# Side-chain substitutions in a minibinder against bacterial peptide methionine sulfoxide reductase

The target, a bacterial peptide methionine sulfoxide reductase or one domain of it: MTFAAKLVTLPLGTFRGLAQGKNWTVTRSLVSGGKGEKLVAEALDGSDYISLNLYHLGAGDLLRPCEMSETKVRRFVAALVPI

The starting minibinder, 94 residues long: GITIEQASVLYHAGAIEIVDAEARERIPEEPLSPEARRAFEELGVTPESLAAFLRSYGFEVRDPRSGRVVAILDPEHLTEEQWDILDRLTARPQ

This is the structural model for those sequences.
């Protein structure tokens, strides 16, 4: 499953999820009429944080993690299961 | 001034870095790659003129100290024209 395909399966707004053996509060939002998306997640135990923007451009999606590696955010999203 | 087509060539040469506004204060200083330097030279475009081009559409752009142009974006606050410019900037040549 591609990153974008997984992302569109997630609820919009704020939801709880399981990933990497932890519970998270996750917020997925659309901006600019769906041209952009933002996903932010905070581990409930305070141990970790995920932040990314995704730009849906004509040439394809542009993933921009906020102050973390692309690998980190891709691994998180791949593991994320809403509860 | 420069054209969007020239800016697109420079983008694909690595001359433009897109950074989220949330990461603005942690942008590392990196030297201009040889490919990007050659593209500036071949097009007759300076980093300053590329920065001015992007600023003319309202983008926040850091002063190009190393020659690399850094555009600071927040997708929640981009205009429709800015989205169009991003589409055209990132479009693959050919």
């Amino acid at each position: 499953m591609t990153f974008a395909a997984k992302l569109v399966t997630l609820p919009l707004g704020t939801f709880r999820g399981l990933a990497q053996g932890k519970n998270w509060t996750v917020t997925r939002s659309l901006v600019s009429g769906g041209k952009g998306e933002k996903l932010v997640a905070e581990a409930l135990d305070g141990s970790d944080y995920i932040s990314l923007n995704l730009y849906h451009l004509g040439a394809g999606d542009l993933l921009r993690p906020c102050e973390m590696s692309e690998t980190k955010v891709r691994r998180f999203v791949a593991a994320l299961v809403p509860i | 001034g420069i054209t969007i087509e020239q800016a697109s060539v420079l983008y694909h040469a690595g001359a433009i870095e897109i950074v989220d506004a949330e990461a603005r204060e942690r942008i590392p200083e990196e030297p201009l790659s040889p490919e990007a330097r050659r593209a500036f030279e071949e097009l007759g475009v300076t980093p300053e003129s590329l920065a001015a081009f992007l600023r003319s559409y309202g983008f926040e752009v850091r002063d190009p100290r190393s020659g690399r142009v850094v555009a600071i974006l927040d997708p929640e606050h981009l205009t429709e024209e800015q989205w169009d410019i991003l589409d055209r900037l990132t479009a693959r040549p050919q």

The site lies mostly on the target's strands. V31, G36, Y55 and the loop residue L57 offer a largely nonpolar surface, while K38, N53, R64 and E67 add polar and charged groups. The binder meets it with strand and loop residues and its fourth helix.

Every structure and binding effect described here is computed rather than measured. Each mutant of the binder is built on, and compared with, the best design so far, called the reference.

## Y57H and P64T

Binder residues Y57, in helix 3, and P64, in strand 2, make no lasting contact with the target. With both replaced, predicted affinity is higher, and the mutant becomes the reference. Neither new residue engages the target, so the contacts do not explain the gain.

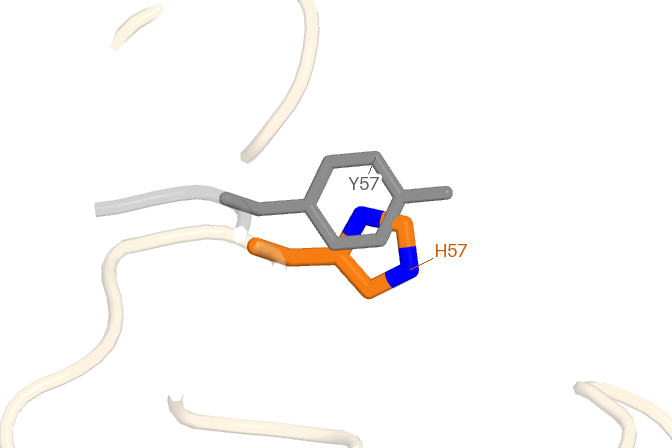
Y57H, with the old side chain gray and the new one orange; target residues, blue in other close-ups, are too distant to appear. In every panel, a dashed line is a polar contact in that particular model; the text goes by what most predictions agree on, which may be fewer bonds.

## A23E

The binder's loop residue A23 only grazes target C66. Computed binding goes down with glutamate, so alanine stays. E23 lies against target C66 and E67 and hydrogen bonds to the E67 backbone, but bringing two acids together may cost more than those contacts return.

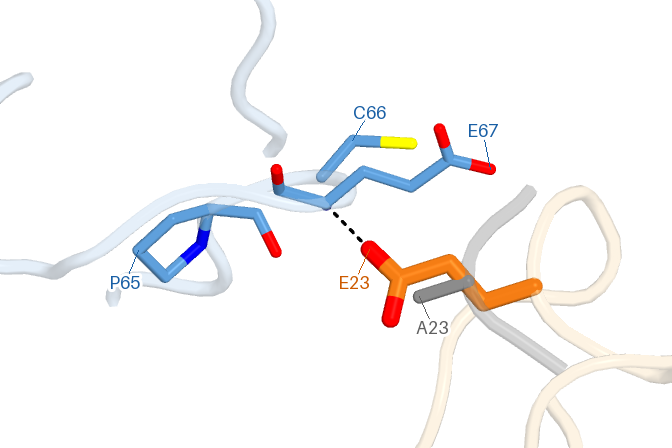
A23E beside target P65, C66 and E67.

## E76A and D87H

Binder E76, in a loop, rests on target V31, while D87, in helix 4, touches target L57 and hydrogen bonds to the G58 backbone. The mutant underperforms badly in silico and is dropped. No reliable bound arrangement emerges; disruption at either position could be responsible.

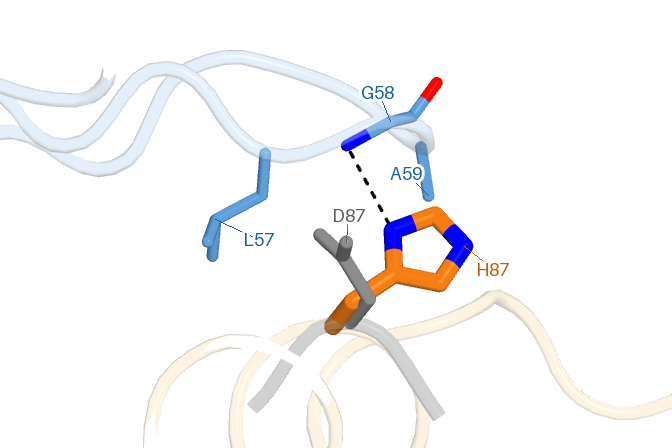
D87H near target L57, G58 and A59.

## D20W and E22V

In binder strand 1, D20 hydrogen bonds to target N53 and Y55 and touches R64. The nearby binder residue E22 forms a salt bridge with target K38 and contacts C66. Predicted affinity is far lower, and the reference stands. The binder's placement becomes uncertain, perhaps because tryptophan is too bulky here, although the two substitutions are not separated.

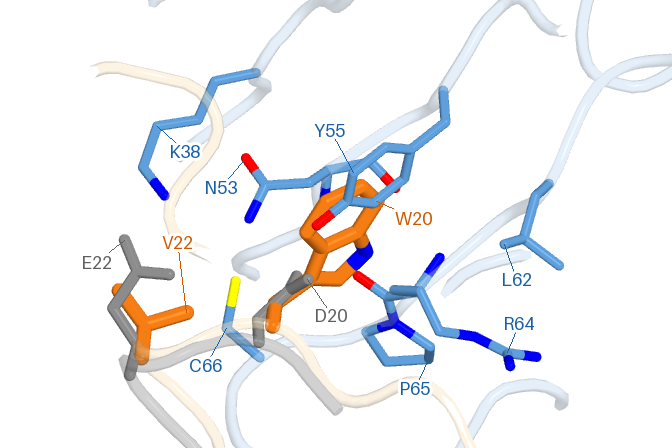
D20W and E22V laid onto the earlier pose, with target K38, N53, Y55, R64 and C66.

## E22D

This substitution shortens the binder acid that pairs with target K38 and touches C66. Computed binding is about unchanged, and E22 is retained. Aspartate keeps the salt bridge, while binder D20 takes over the C66 contact and loses its packing with target N53 and its hydrogen bond to Y55. Side-chain length seems to matter little here.

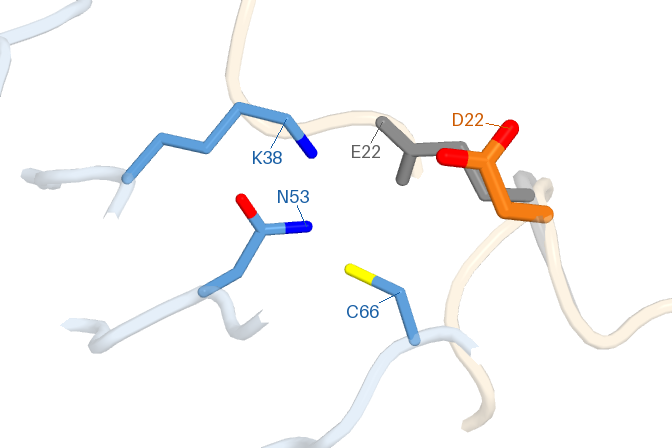
E22D with target K38, N53 and C66.

## L73Y and E76Y

Binder L73, in strand 3, leans on target Y55, and binder E76 on target V31. With two tyrosines, computed binding goes down sharply, and neither is kept. The complex cannot be modelled with confidence. One or both rings may crowd the target's strands.

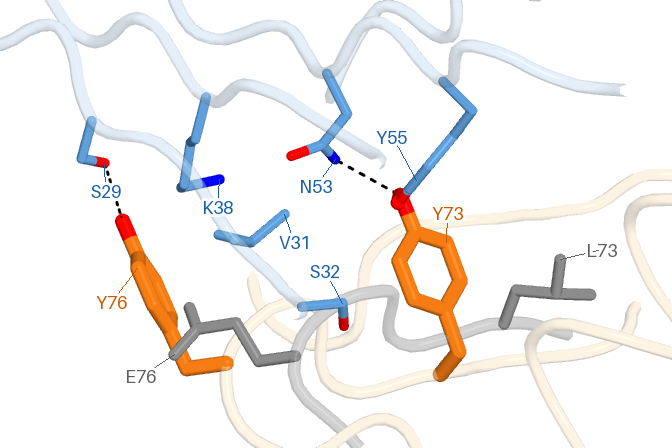
L73Y and E76Y facing target V31, S32, K38, N53 and Y55.

## R26K and P75I

In the binder's loops, R26 touches target E67, while P75 sits against target N53 and Y55 and makes a backbone hydrogen bond to S32. This mutant outperforms the reference in silico and replaces it.

I75 keeps those contacts and adds target V31, G36 and K38, whereas K26 only brushes E67. Binder E76 and L78 also gain contacts, with target K38 and Y55 respectively. Fuller coverage of the strands by the branched isoleucine is a plausible cause, though K26 may contribute.

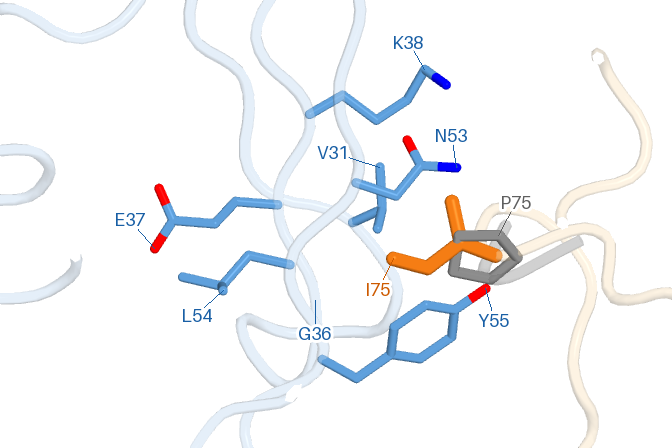
P75I among target V31, G36, K38, N53 and Y55.

## D87Q

Binder D87 hydrogen bonds to the backbone of target G58. Predicted affinity is lower with glutamine, so aspartate remains. Q87 reaches the backbones of both target H56 and G58 and lies against L57. Despite the added contacts, a short, charged side chain may suit this target loop better.

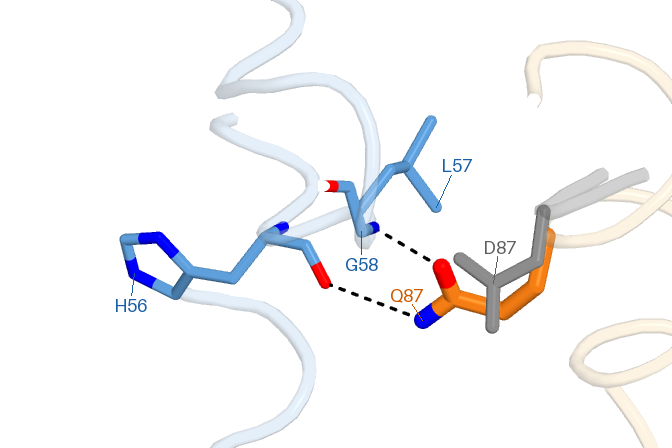
D87Q alongside target H56, L57 and G58.

## L73F and L78M

Both binder leucines rest on target Y55. Replacing them sends computed binding down, and the reference holds. F73 still meets Y55, but M78 only skims it and target S32. Elsewhere, binder E76 pairs with target K38 and binder L86 meets target L57, while binder I18 loses target L62. A poorer fit around Y55 could outweigh the gains.

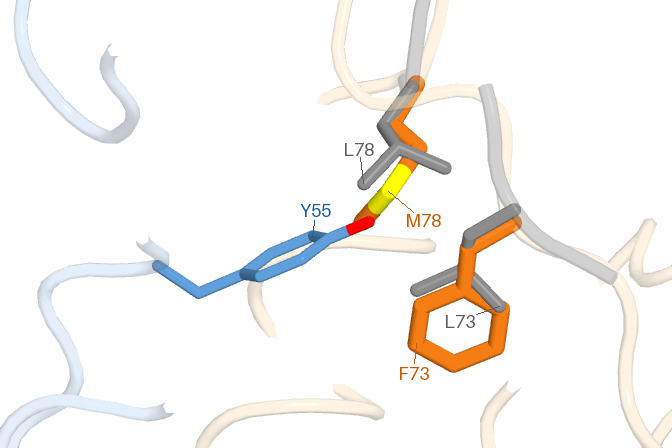
L73F and L78M around target Y55.

## D20F and I75P

Binder D20 hydrogen bonds to target N53 and Y55, and binder I75 covers the patch around target V31 and G36. Predicted affinity is much lower, and the mutant is discarded. It has no dependable docked position. Since proline at 75 allows one in earlier designs, suspicion falls on the ring at 20, perhaps compounded by lost isoleucine packing.

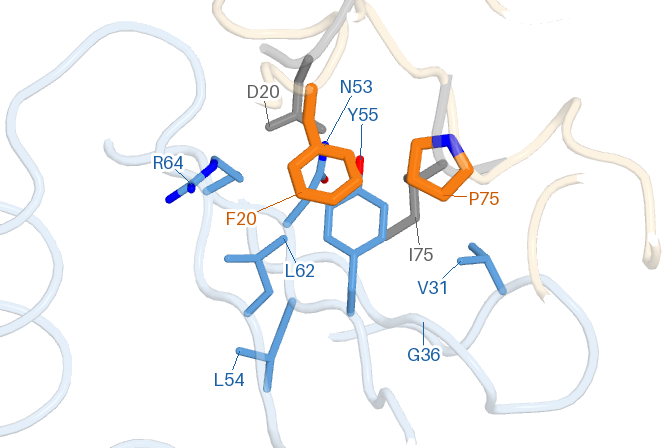
D20F and I75P laid onto the earlier pose, with target V31, G36, N53, Y55 and R64.

## D20A

Alanine removes the binder carboxylate that hydrogen bonds to target N53 and Y55. Computed binding goes up, making this the new reference. A20 touches target C66, binder E22 gains target E67, and binder I18 loses target L62.

Burying a charge strips away its water, and the aspartate's hydrogen bonds may not repay that cost. A tight space that favors a small, neutral residue would also fit the tryptophan and phenylalanine results.

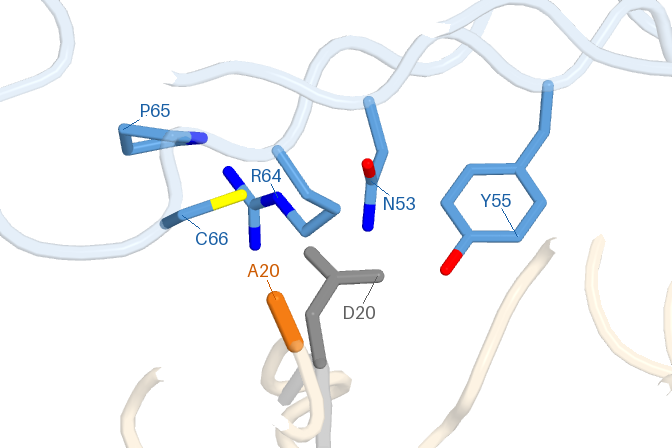
D20A near target N53, Y55, R64, P65 and C66.

## I18S and T90Y

Binder I18, in strand 1, lies against target R64, and T90, in helix 4, against target L57. In silico, the mutant underperforms by a wide margin and is set aside. Its binding mode is unresolved. Lost nonpolar surface at 18 and excess bulk at 90 are both possible causes.

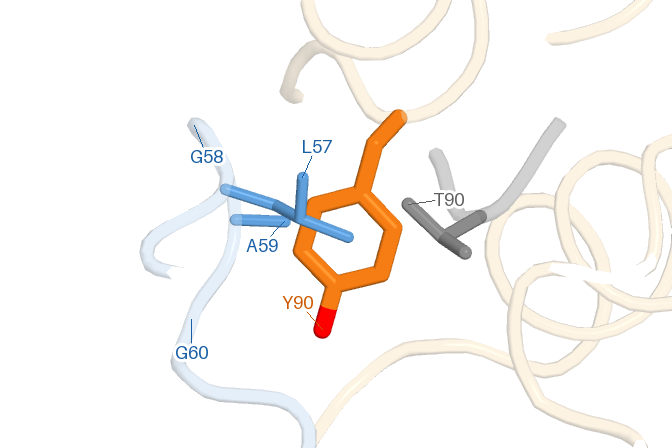
T90Y beside target L57, G58, A59 and G60.

## E22V and K26H

Binder E22 forms a salt bridge with target K38 and touches C66 and E67, while binder K26 now pairs with target E67. Predicted affinity stays about level, and the reference is unchanged. V22 keeps the packing, H26 makes no lasting contact, and binder E76 picks up K38. The two original salt bridges appear dispensable, or at least replaceable.

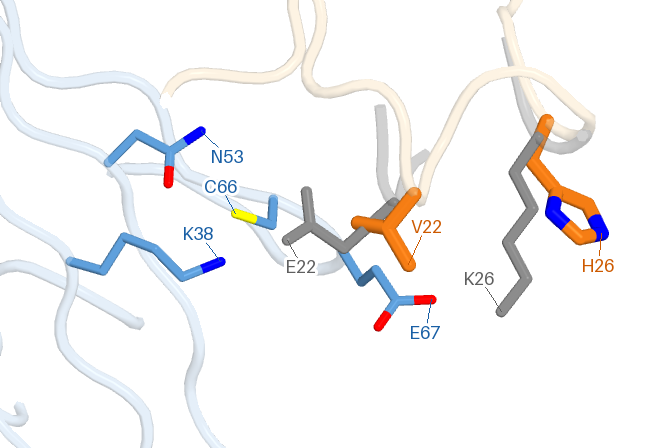
E22V and K26H with target K38, N53, C66 and E67.

## I75L and E80K

Binder I75 spans target V31, G36, K38, N53 and Y55, while E80, in helix 4, just reaches target K35. The mutant underperforms in silico and is not adopted. L75 trades target G36 for E37 and loses the backbone hydrogen bond to S32, and K80 finds no steady partner. Leucine's different branching may fit less well, or lysine may be repelled by target K35.

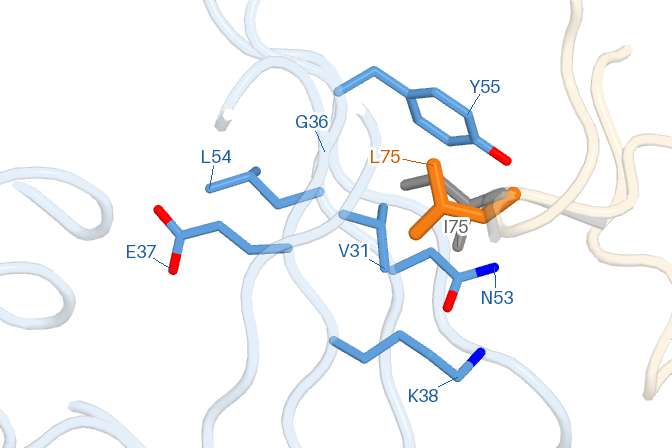
I75L among target V31, G36, E37, K38, N53 and Y55.

## W83N and T90S

From binder helix 4, W83 hydrogen bonds to target S32 and spreads over K35, G36, Y55 and L57; binder T90 also touches L57. Computed binding goes down steeply, so both original residues stay. No trustworthy complex results, probably because the smaller side chains leave much of this surface uncovered.

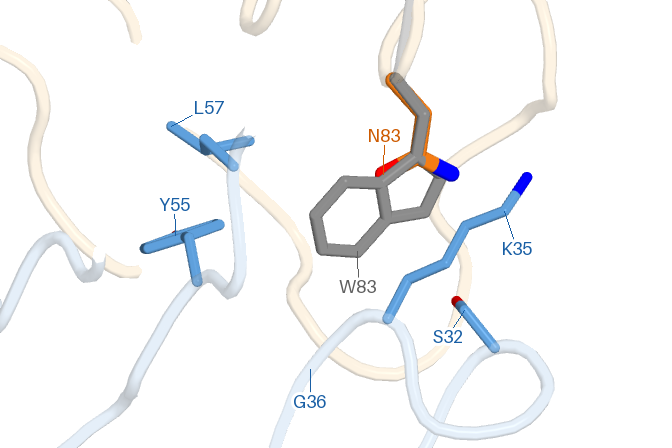
W83N laid onto the earlier pose, with target S32, K35, G36, Y55 and L57.

## L73F and E80R

Binder L73 contacts target Y55, and binder E80 grazes target K35. Predicted affinity is far lower, and the pair is rejected. F73 still meets Y55, R80 has no lasting contact, and shifts elsewhere do not explain so large a drop. Phenylalanine at 73 and a positive charge at 80 each recur from earlier losses, but neither is tested alone.

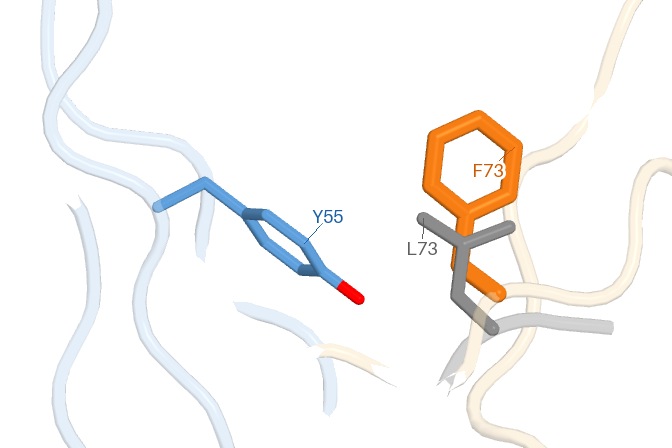
L73F against target Y55.

## K26Y and E76D

Binder K26 forms a salt bridge with target E67, and binder E76 touches target V31 and K38. The mutant performs about equally in silico and is not carried forward. Y26 scarcely reaches E67, while D76 leaves V31 and replaces binder E22 as the partner of K38. These charge pairs again seem adaptable.

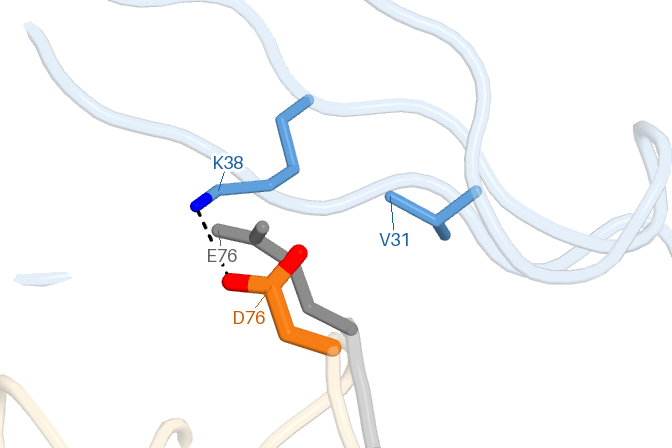
E76D near target V31 and K38.

## The final design

The best design carries D20A, R26K, Y57H, P64T and P75I. Its predicted affinity is far higher than that of the starting binder, and its interface is modelled with confidence.

Final sequence: GITIEQASVLYHAGAIEIVAAEAREKIPEEPLSPEARRAFEELGVTPESLAAFLRSHGFEVRDTRSGRVVAILDIEHLTEEQWDILDRLTARPQ

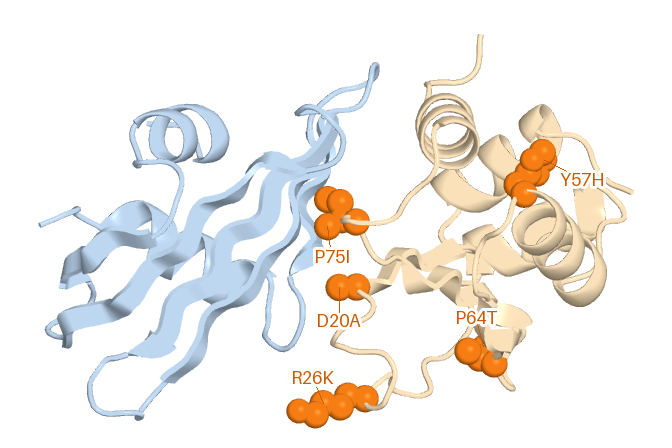
The final complex, with the target pale blue, the binder pale orange and the substituted side chains as orange spheres.

## What this target wants from a binder

The predictions favor closely fitted nonpolar packing across target V31, G36, Y55 and L57. Binder I75 and W83 carry most of it, pointing to a beta-branched aliphatic residue at 75 and a large aromatic at 83; both also hydrogen bond to target S32. Binder L73, L86 and T90 support this patch, and binder I18 covers target R64. Single substitutions favor alanine over the acids tried at binder positions 20 and 23, and aspartate over glutamine at 87.

The salt bridges from binder positions 22 and 26 are negotiable, although every tolerated variant leaves an acid paired with target K38. The predictions argue against aromatic rings at binder positions 20, 73 and 90, small polar residues at 18 and 83, and positive charge at 80, with the caution that each of these appears only alongside a second substitution.